The target is a YfaZ family protein from Dasania.

Target sequence: MTIKNLVKTIALCGLCMSYSAVADSFNLSVSDESFGIGASFDPVGENSSADINLLHDDDFDLLRIGFYVDVLPPESEAKTIHQLDLKLGLKGVVLESDFDDGMALAVGGSAELPVADKVSVYADLYYASGKLSFNDLENYQEWSLGVKAHVIKNGAISLGYGSIEVDTDSVNNAELEDGVVFKIAFGF

Starting minibinder sequence: DNIFANEEDKQEVIEFLELAIDIIKAFIKAIDNSKDGKSEKSKKIRKRLEIVLFILEIFLEIAKAQ

Here is the predicted structure of the unmutated complex.
Amino acid sequence: MTIKNLVKTIALCGLCMSYSAVADSFNLSVSDESFGIGASFDPVGENSSADINLLHDDDFDLLRIGFYVDVLPPESEAKTIHQLDLKLGLKGVVLESDFDDGMALAVGGSAELPVADKVSVYADLYYASGKLSFNDLENYQEWSLGVKAHVIKNGAISLGYGSIEVDTDSVNNAELEDGVVFKIAFGF
Amino acid sequence: DNIFANEEDKQEVIEFLELAIDIIKAFIKAIDNSKDGKSEKSKKIRKRLEIVLFILEIFLEIAKAQ
Repeated sequence: MTIKNLVKTIALCGLCMSYSAVADSFNLSVSDESFGIGASFDPVGENSSADINLLHDDDFDLLRIGFYVDVLPPESEAKTIHQLDLKLGLKGVVLESDFDDGMALAVGGSAELPVADKVSVYADLYYASGKLSFNDLENYQEWSLGVKAHVIKNGAISLGYGSIEVDTDSVNNAELEDGVVFKIAFGF
Repeated sequence: DNIFANEEDKQEVIEFLELAIDIIKAFIKAIDNSKDGKSEKSKKIRKRLEIVLFILEIFLEIAKAQ
């Protein structure tokens, strides 16, 4: 099975699982570098969650599957708008591109902090070293920083800055994302 | 066969999707009215916005059909 066929197979399976498992939310994104679509499942276990996301451009497809655990309890004592939501996680990524193909397992975390009624700020960072990068990938890093408006109980809009960079056998510092990202998330 | 817990949740999601669609249409209109809206970069962003718009309209129709 080629990397191209693997990305298509995983994306199709993920979309089917989202439909069958009734994903908690879906998201769509647009940026200078890509269009994105994804689904989130929260919770998956007691303090864990998962998501799947596909970024698409004419030059590349990037599939990301994440598994996350809550570090701080979001329980009954979290009644203030300043309660930090902190998660640690793993992301499996699969890149198919015009230049190189590969996979990586990135480790990192995210934080979300309410700053006003229905408004929060967020940040995330994930990294895979060469030992966790495979095929043509030599490393992988991503981060983002932004603001999220929780417009309704099951709907949010966010605007932020995102960066996704890879080193590959052929290219150093290939930027799969570098700029403003607009995201729409909604659930049923 | 209804994916919503109640009619109020259904209407909130419909209104949210309609808002999101209006925002995407406004982005497209802004590109069309801009001085460099015909650039290759702007054409790519416009295409991505059109894909998002199409998908949002499908979800809106699904929600209305419930």

All structures and binding outcomes described here were predicted by computation, and none was measured.

## Step 1: Positions 23, 48 and 59

The first variant combined Ile23→Leu, Arg48→Leu and Phe59→Trp. In the binder, Ile23 touched target Phe182, and Phe59 met target Phe26, Phe186 and Phe188. Arg48 hydrogen-bonded to the target backbone from Ser31 to Glu33 and formed a salt bridge with target Asp57.

The calculation strongly disfavored the variant, leaving the starting design as the baseline, or best design so far. No reliable binding arrangement emerged. Leucine cannot make arginine's side-chain hydrogen bonds, which may have mattered, although the other mutations could also have contributed.

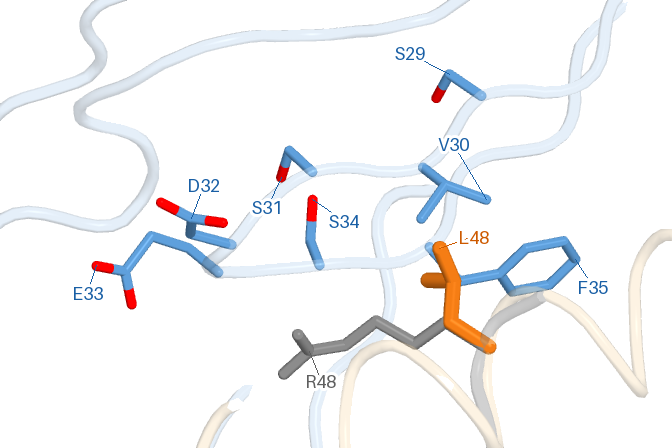
Arg48→Leu near target Ser29 to Phe35, with the variant overlaid on the earlier pose, the old side chain gray, the new one orange and target residues blue. These views use one predicted model apiece and draw its polar contacts as dashes; the text follows the consensus of the predictions, so the two can differ.

## Step 2: Positions 13, 45 and 51

Next came Val13→Gln, Ile45→Leu and Ile51→Val, whose original side chains touched target Phe188, Asp32 and Phe35, respectively.

This design ranked higher and became the baseline. Gln13 hydrogen-bonded to the backbone of target Asn154 and Gly187, Leu45 only grazed target Val30 to Asp32, and Val51 retained target Phe35. Binder Val52 lost touch with target Val30. Glutamine's longer reach plausibly helped, but its contribution was not isolated.

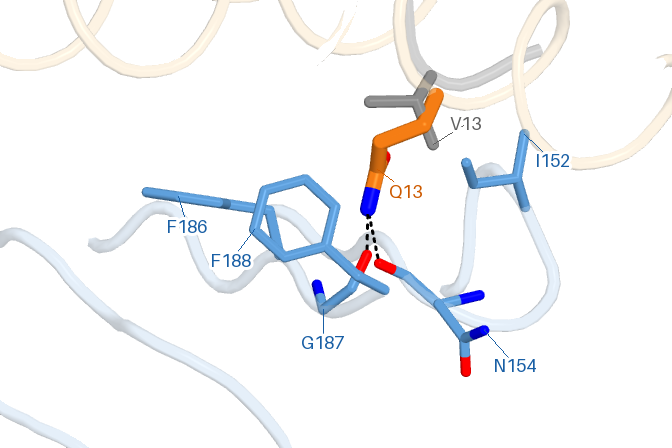
Val13→Gln beside target Asn154, Gly187 and Phe188.

## Step 3: Position 20

Ala20→Phe enlarged a small side chain in the binder's first helix that rested against target Ile184.

The variant fell far behind in the prediction and had no dependable pose. Probably the helix lay too close to the target strand to admit a ring.

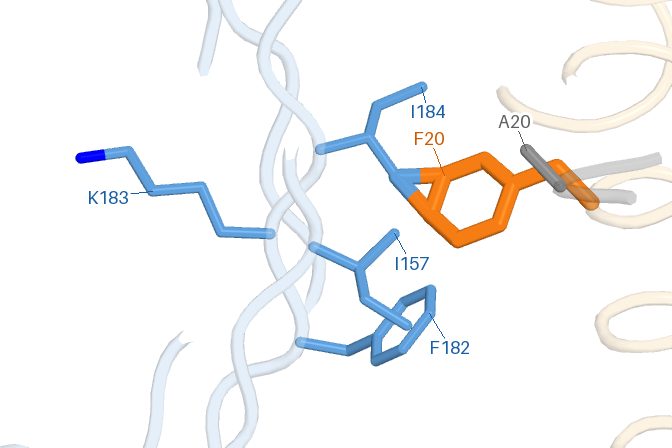
Ala20→Phe near target Ile157, Phe182 and Ile184.

## Step 4: Positions 12, 49 and 59

This step joined Glu12→Leu, Leu49→Phe and Phe59→Met. Glu12 had contacted target Ile152, Leu49 target Val30, and Phe59 the target's cluster of phenylalanines.

The result was a poorer predicted binder. Leu12 and Phe49 kept the same partners, but Met59 retained only target Phe186. Binder Ile3 and Phe4 also left target Phe188, and Gln13 lost its bond to target Asn154. Reduced aromatic packing may have loosened this end of the interface.

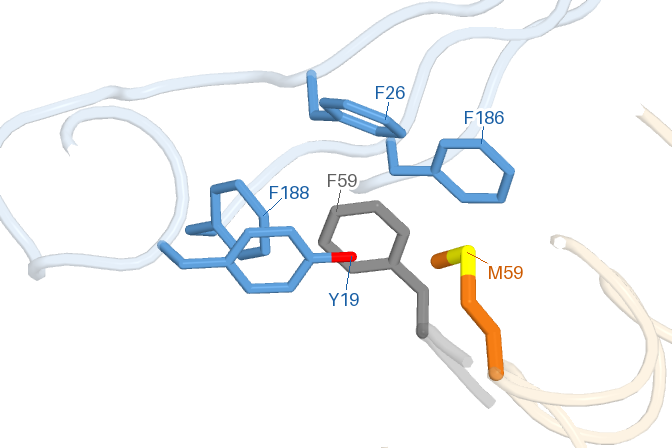
Phe59→Met among target Tyr19, Phe26, Phe186 and Phe188.

## Step 5: Positions 4, 13 and 23

Phe4→Leu, Gln13→Tyr and Ile23→Asn were tried together. Phe4 lay against target Phe188, Gln13 bonded to the target backbone, and Ile23 met target Phe182.

The combination ranked much lower and could not be placed with confidence. Tyrosine may have been too bulky, or asparagine too polar for a phenylalanine partner.

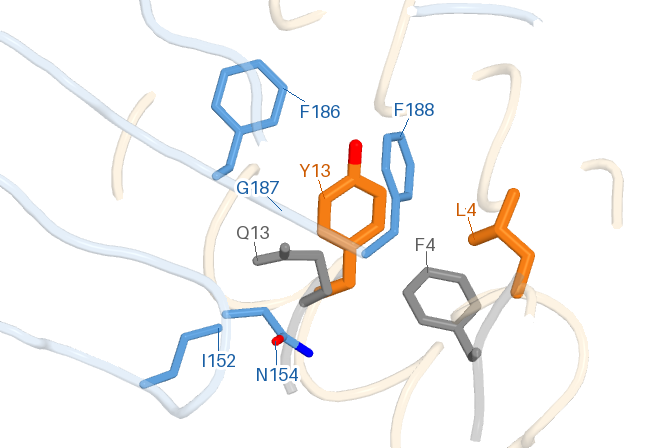
Gln13→Tyr and Phe4→Leu near target Asn154, Phe186 and Phe188.

## Step 6: Positions 52, 55 and 59

Val52→Ala, Ile55→Met and Phe59→Glu altered the second helix. Val52 and Ile55 both touched target Leu28 and Phe35, while Phe59 occupied the aromatic cluster.

These mutations were heavily disfavored by the calculation. Ala52 made only slight contact, whereas Met55 additionally reached target Ile37. Glu59 hydrogen-bonded to target Tyr19 and kept Phe186, but lost Phe26 and Phe188. The binder contacts lost at positions 3, 4 and 13 in step 4 vanished again. A new hydrogen bond apparently could not offset thinner packing and a charge in nonpolar surroundings.

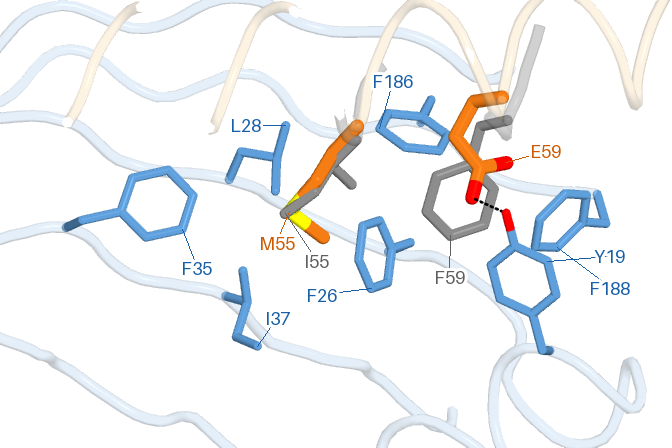
Ile55→Met and Phe59→Glu near target Tyr19, Leu28, Phe35 and Phe186.

## Step 7: Positions 49 and 52

Leu49→Val replaced a contact with target Val30, and Val52→Pro one with target Leu28 and Phe35.

The prediction put this pair far behind, without a credible complex. Proline lacks the amide hydrogen needed for helical hydrogen bonding, making distortion of the second helix a likely cause.

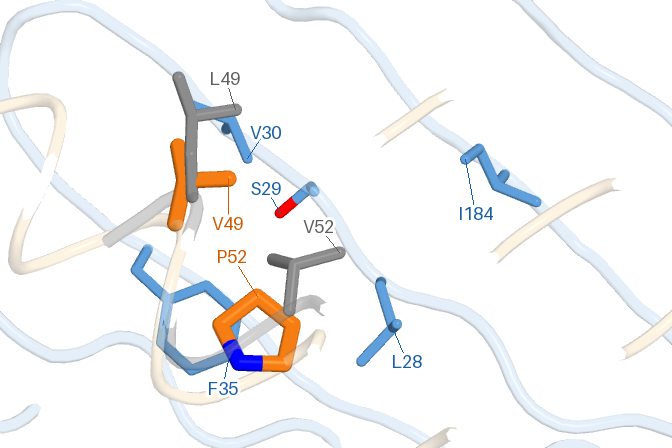
Val52→Pro and Leu49→Val opposite target Leu28, Val30 and Phe35.

## Step 8: Position 20

Ala20→Pro returned to the alanine facing target Ile184.

It gave a much poorer predicted binder. Pro20 touched target Ile157 as well as Ile184, but binder Ile3 and Phe4 lost target Phe188, and Gln13 lost its bond to target Asn154. Proline may have bent the first helix. Together with step 3, this suggested that the position needed a residue both small and suited to a helix.

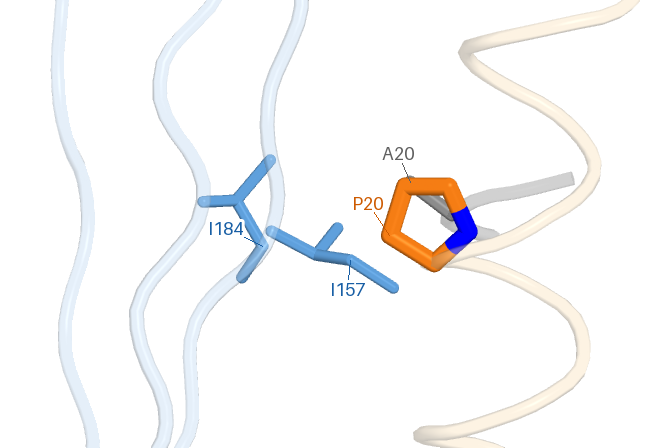
Ala20→Pro beside target Ile157 and Ile184.

## Step 9: Position 49

Leu49→Tyr put an aromatic ring where leucine had touched target Val30.

The ranking was essentially unchanged, so leucine stayed. Tyr49 had the same partner, suggesting spare room with little to gain from filling it. That tolerance also made Phe49 a less likely cause of the decline in step 4.

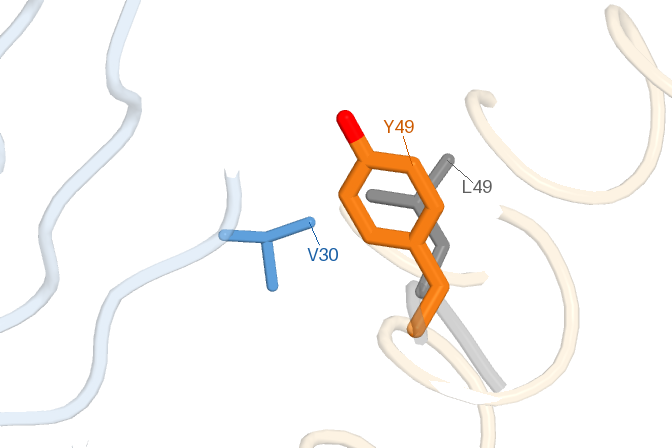
Leu49→Tyr beside target Val30.

## Step 10: Positions 56 and 59

Leu56→Ser accompanied Phe59→Ile. Leu56 had spanned target Leu28 and Ile184, next to the target phenylalanines contacted by Phe59.

The variant ranked far lower, and its position on the target was uncertain. Shrinking both side chains probably removed too much nonpolar surface from the interface.

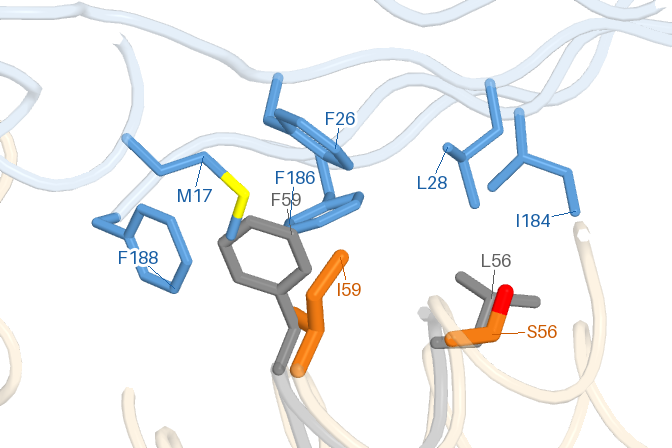
Phe59→Ile and Leu56→Ser near target Phe26, Leu28, Ile184 and Phe186.

## Step 11: Positions 19, 45 and 52

The mutations were Leu19→Val, Leu45→Asn and Val52→Tyr. Leu19 brushed target Val151, Leu45 lightly touched target Val30 to Asp32, and Val52 sat against target Leu28 and Phe35.

The calculation disfavored this set by a wide margin and gave no trustworthy pose. Tyrosine may have crowded valine's site, although valine and asparagine also suit helices less well than the leucines they replaced.

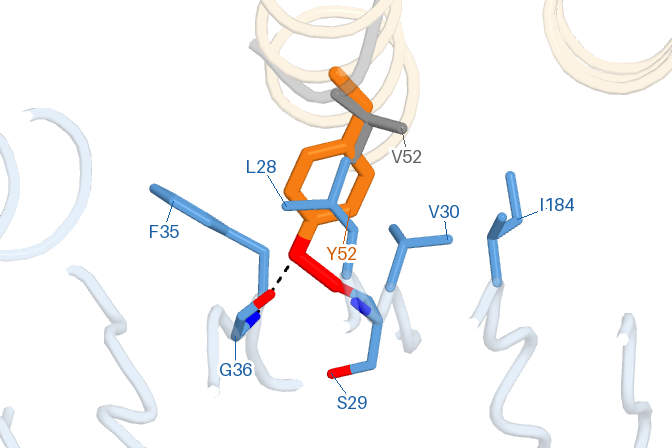
Val52→Tyr near target Leu28, Val30 and Phe35.

## Step 12: Positions 3 and 48

Ile3→Leu was paired with Arg48→Asn. Ile3 touched target Phe188, while Arg48 bonded to the backbone of target Ser31 and Asp32 and paired with target Asp57.

The pair came out ahead in the prediction and formed the new baseline. Leu3 kept target Phe188. Asn48 hydrogen-bonded to the backbone of target Ser31 and Ser34, and binder Lys44 took over the salt bridge to target Asp57, also touching Asp32 and Glu33. Binder Val52 and Ile55 lost target Phe35.

Unlike leucine in step 1, asparagine preserved backbone bonding, and its shortness may have let Lys44 approach. Neither mutation was tested alone.

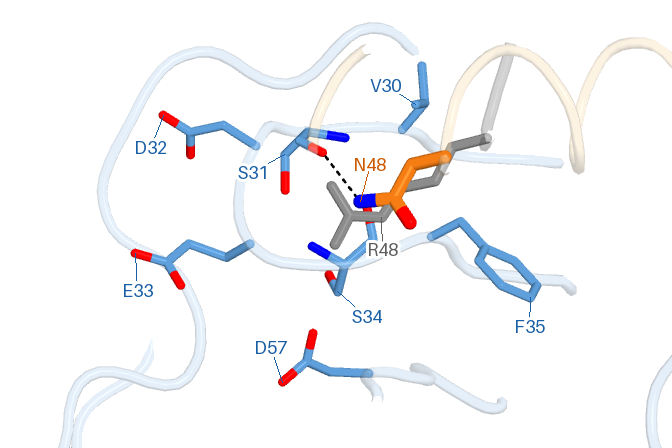
Arg48→Asn near target Ser31, Ser34, Phe35 and Asp57.

## Step 13: Positions 45 and 55

Leu45→Met and Ile55→Met replaced side chains that now touched target Ser31 and Asp32, and target Leu28, respectively.

This design ranked lower. Met45 kept its partners, Met55 added target Phe35, and binder Lys44 gained a salt bridge to target Glu33. These contacts did not explain the decline.

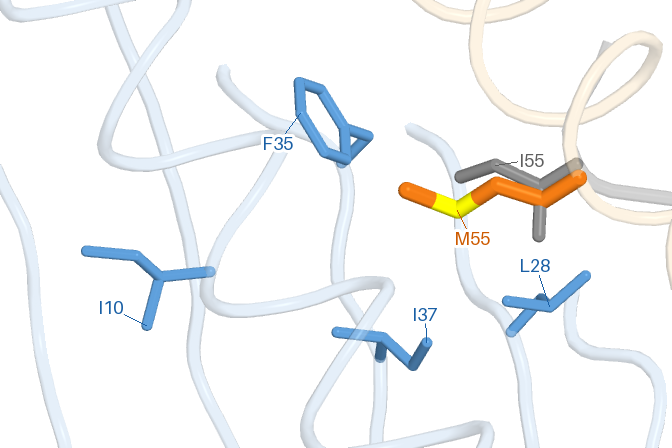
Ile55→Met near target Leu28, Phe35 and Ile37.

## Step 14: Position 27

Phe27→Met exchanged the ring lying against target Phe182 for a flexible chain.

The prediction came out about level, and phenylalanine was retained. Met27 still met target Phe182, so nonpolar contact seemed sufficient there without an aromatic ring.

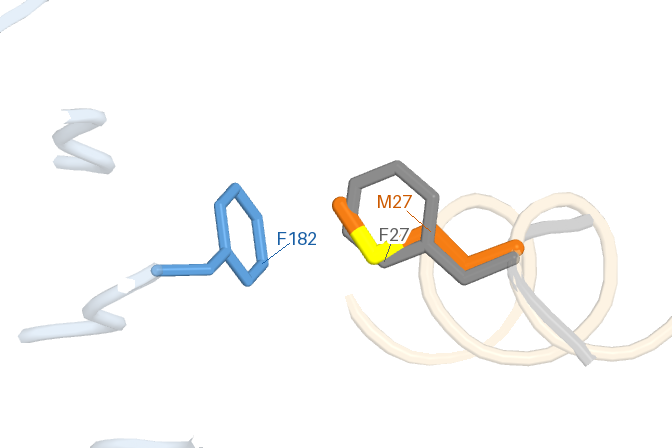
Phe27→Met beside target Phe182.

## Step 15: Position 13

Gln13→Met replaced the glutamine that bonded to the backbone of target Asn154 and Gly187 and also touched target Phe188.

The calculation favored this mutation, and it entered the baseline. Met13 gave up the hydrogen bonds but nestled among target Ile152, Asn154, Phe186 and Phe188. Both glutamine and methionine are long and flexible, unlike valine or tyrosine. The site therefore appeared to reward that shape, with nonpolar packing worth more than the hydrogen bonds.

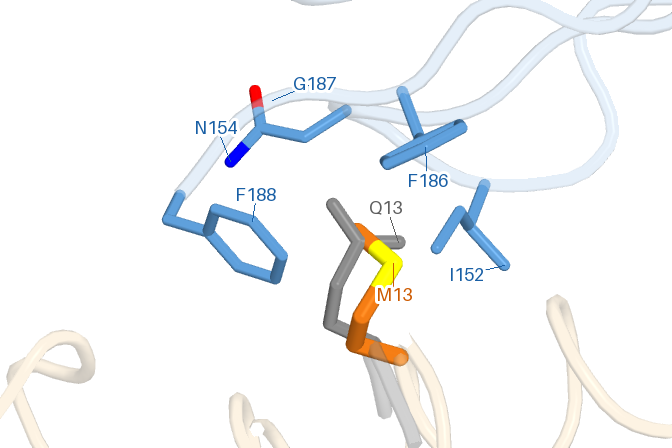
Gln13→Met among target Ile152, Asn154, Phe186 and Phe188.

## Step 16: Position 55

Ile55→Leu shifted the branch point of a side chain touching target Leu28.

Predicted binding barely moved, and isoleucine stayed. Leu55 made the same contact, suggesting that either isomer fitted.

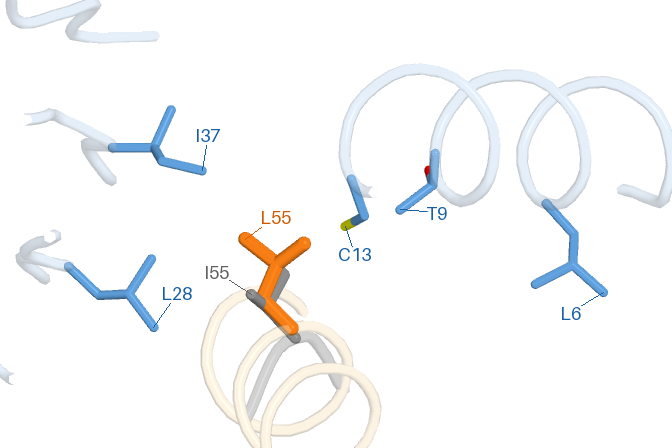
Ile55→Leu near target Leu28 and Ile37.

## The resulting design

The design from step 15 was the best overall, a far better predicted binder than the start, with a confidently modelled interface. It carried Ile3→Leu, Val13→Met, Ile45→Leu, Arg48→Asn and Ile51→Val.

Final sequence: DNLFANEEDKQEMIEFLELAIDIIKAFIKAIDNSKDGKSEKSKKLRKNLEVVLFILEIFLEIAKAQ

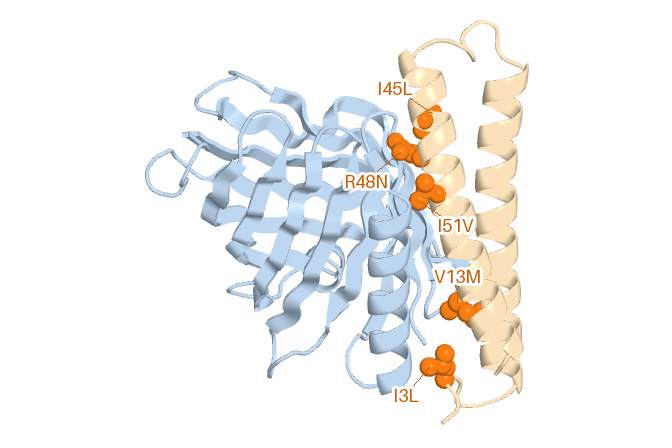
The final complex, with the target pale blue, the binder pale orange and side chains differing from the start as orange spheres.

The predictions favored two helices presenting nonpolar faces to the target's strands. On the binder's first helix, they preferred long, flexible Met13 near target Phe186 and Phe188, and small Ala20 against target Ile184. Binder Phe16, never varied, made broad contact from target Val151 to Ile157 and with Ile184 and Phe186. On the second helix, Val52 and Leu56 covered target Leu28, while Phe59 met target Phe26, Phe186 and Phe188. Every variant altering these three ranked lower, though always with other mutations present.

Around the target's acidic loops, the predictions favored polar partners: binder Asn48 for the backbone, and Lys41, Lys44 and Lys47 for target Asp32, Asp57 and Asp58. Binder positions 27, 49 and 55 each tolerated another largely nonpolar side chain. The changes to avoid, as far as the calculations showed, were proline within a helix, bulk at position 20 and probably 52, and polar or charged residues in the nonpolar patch at 56 and 59.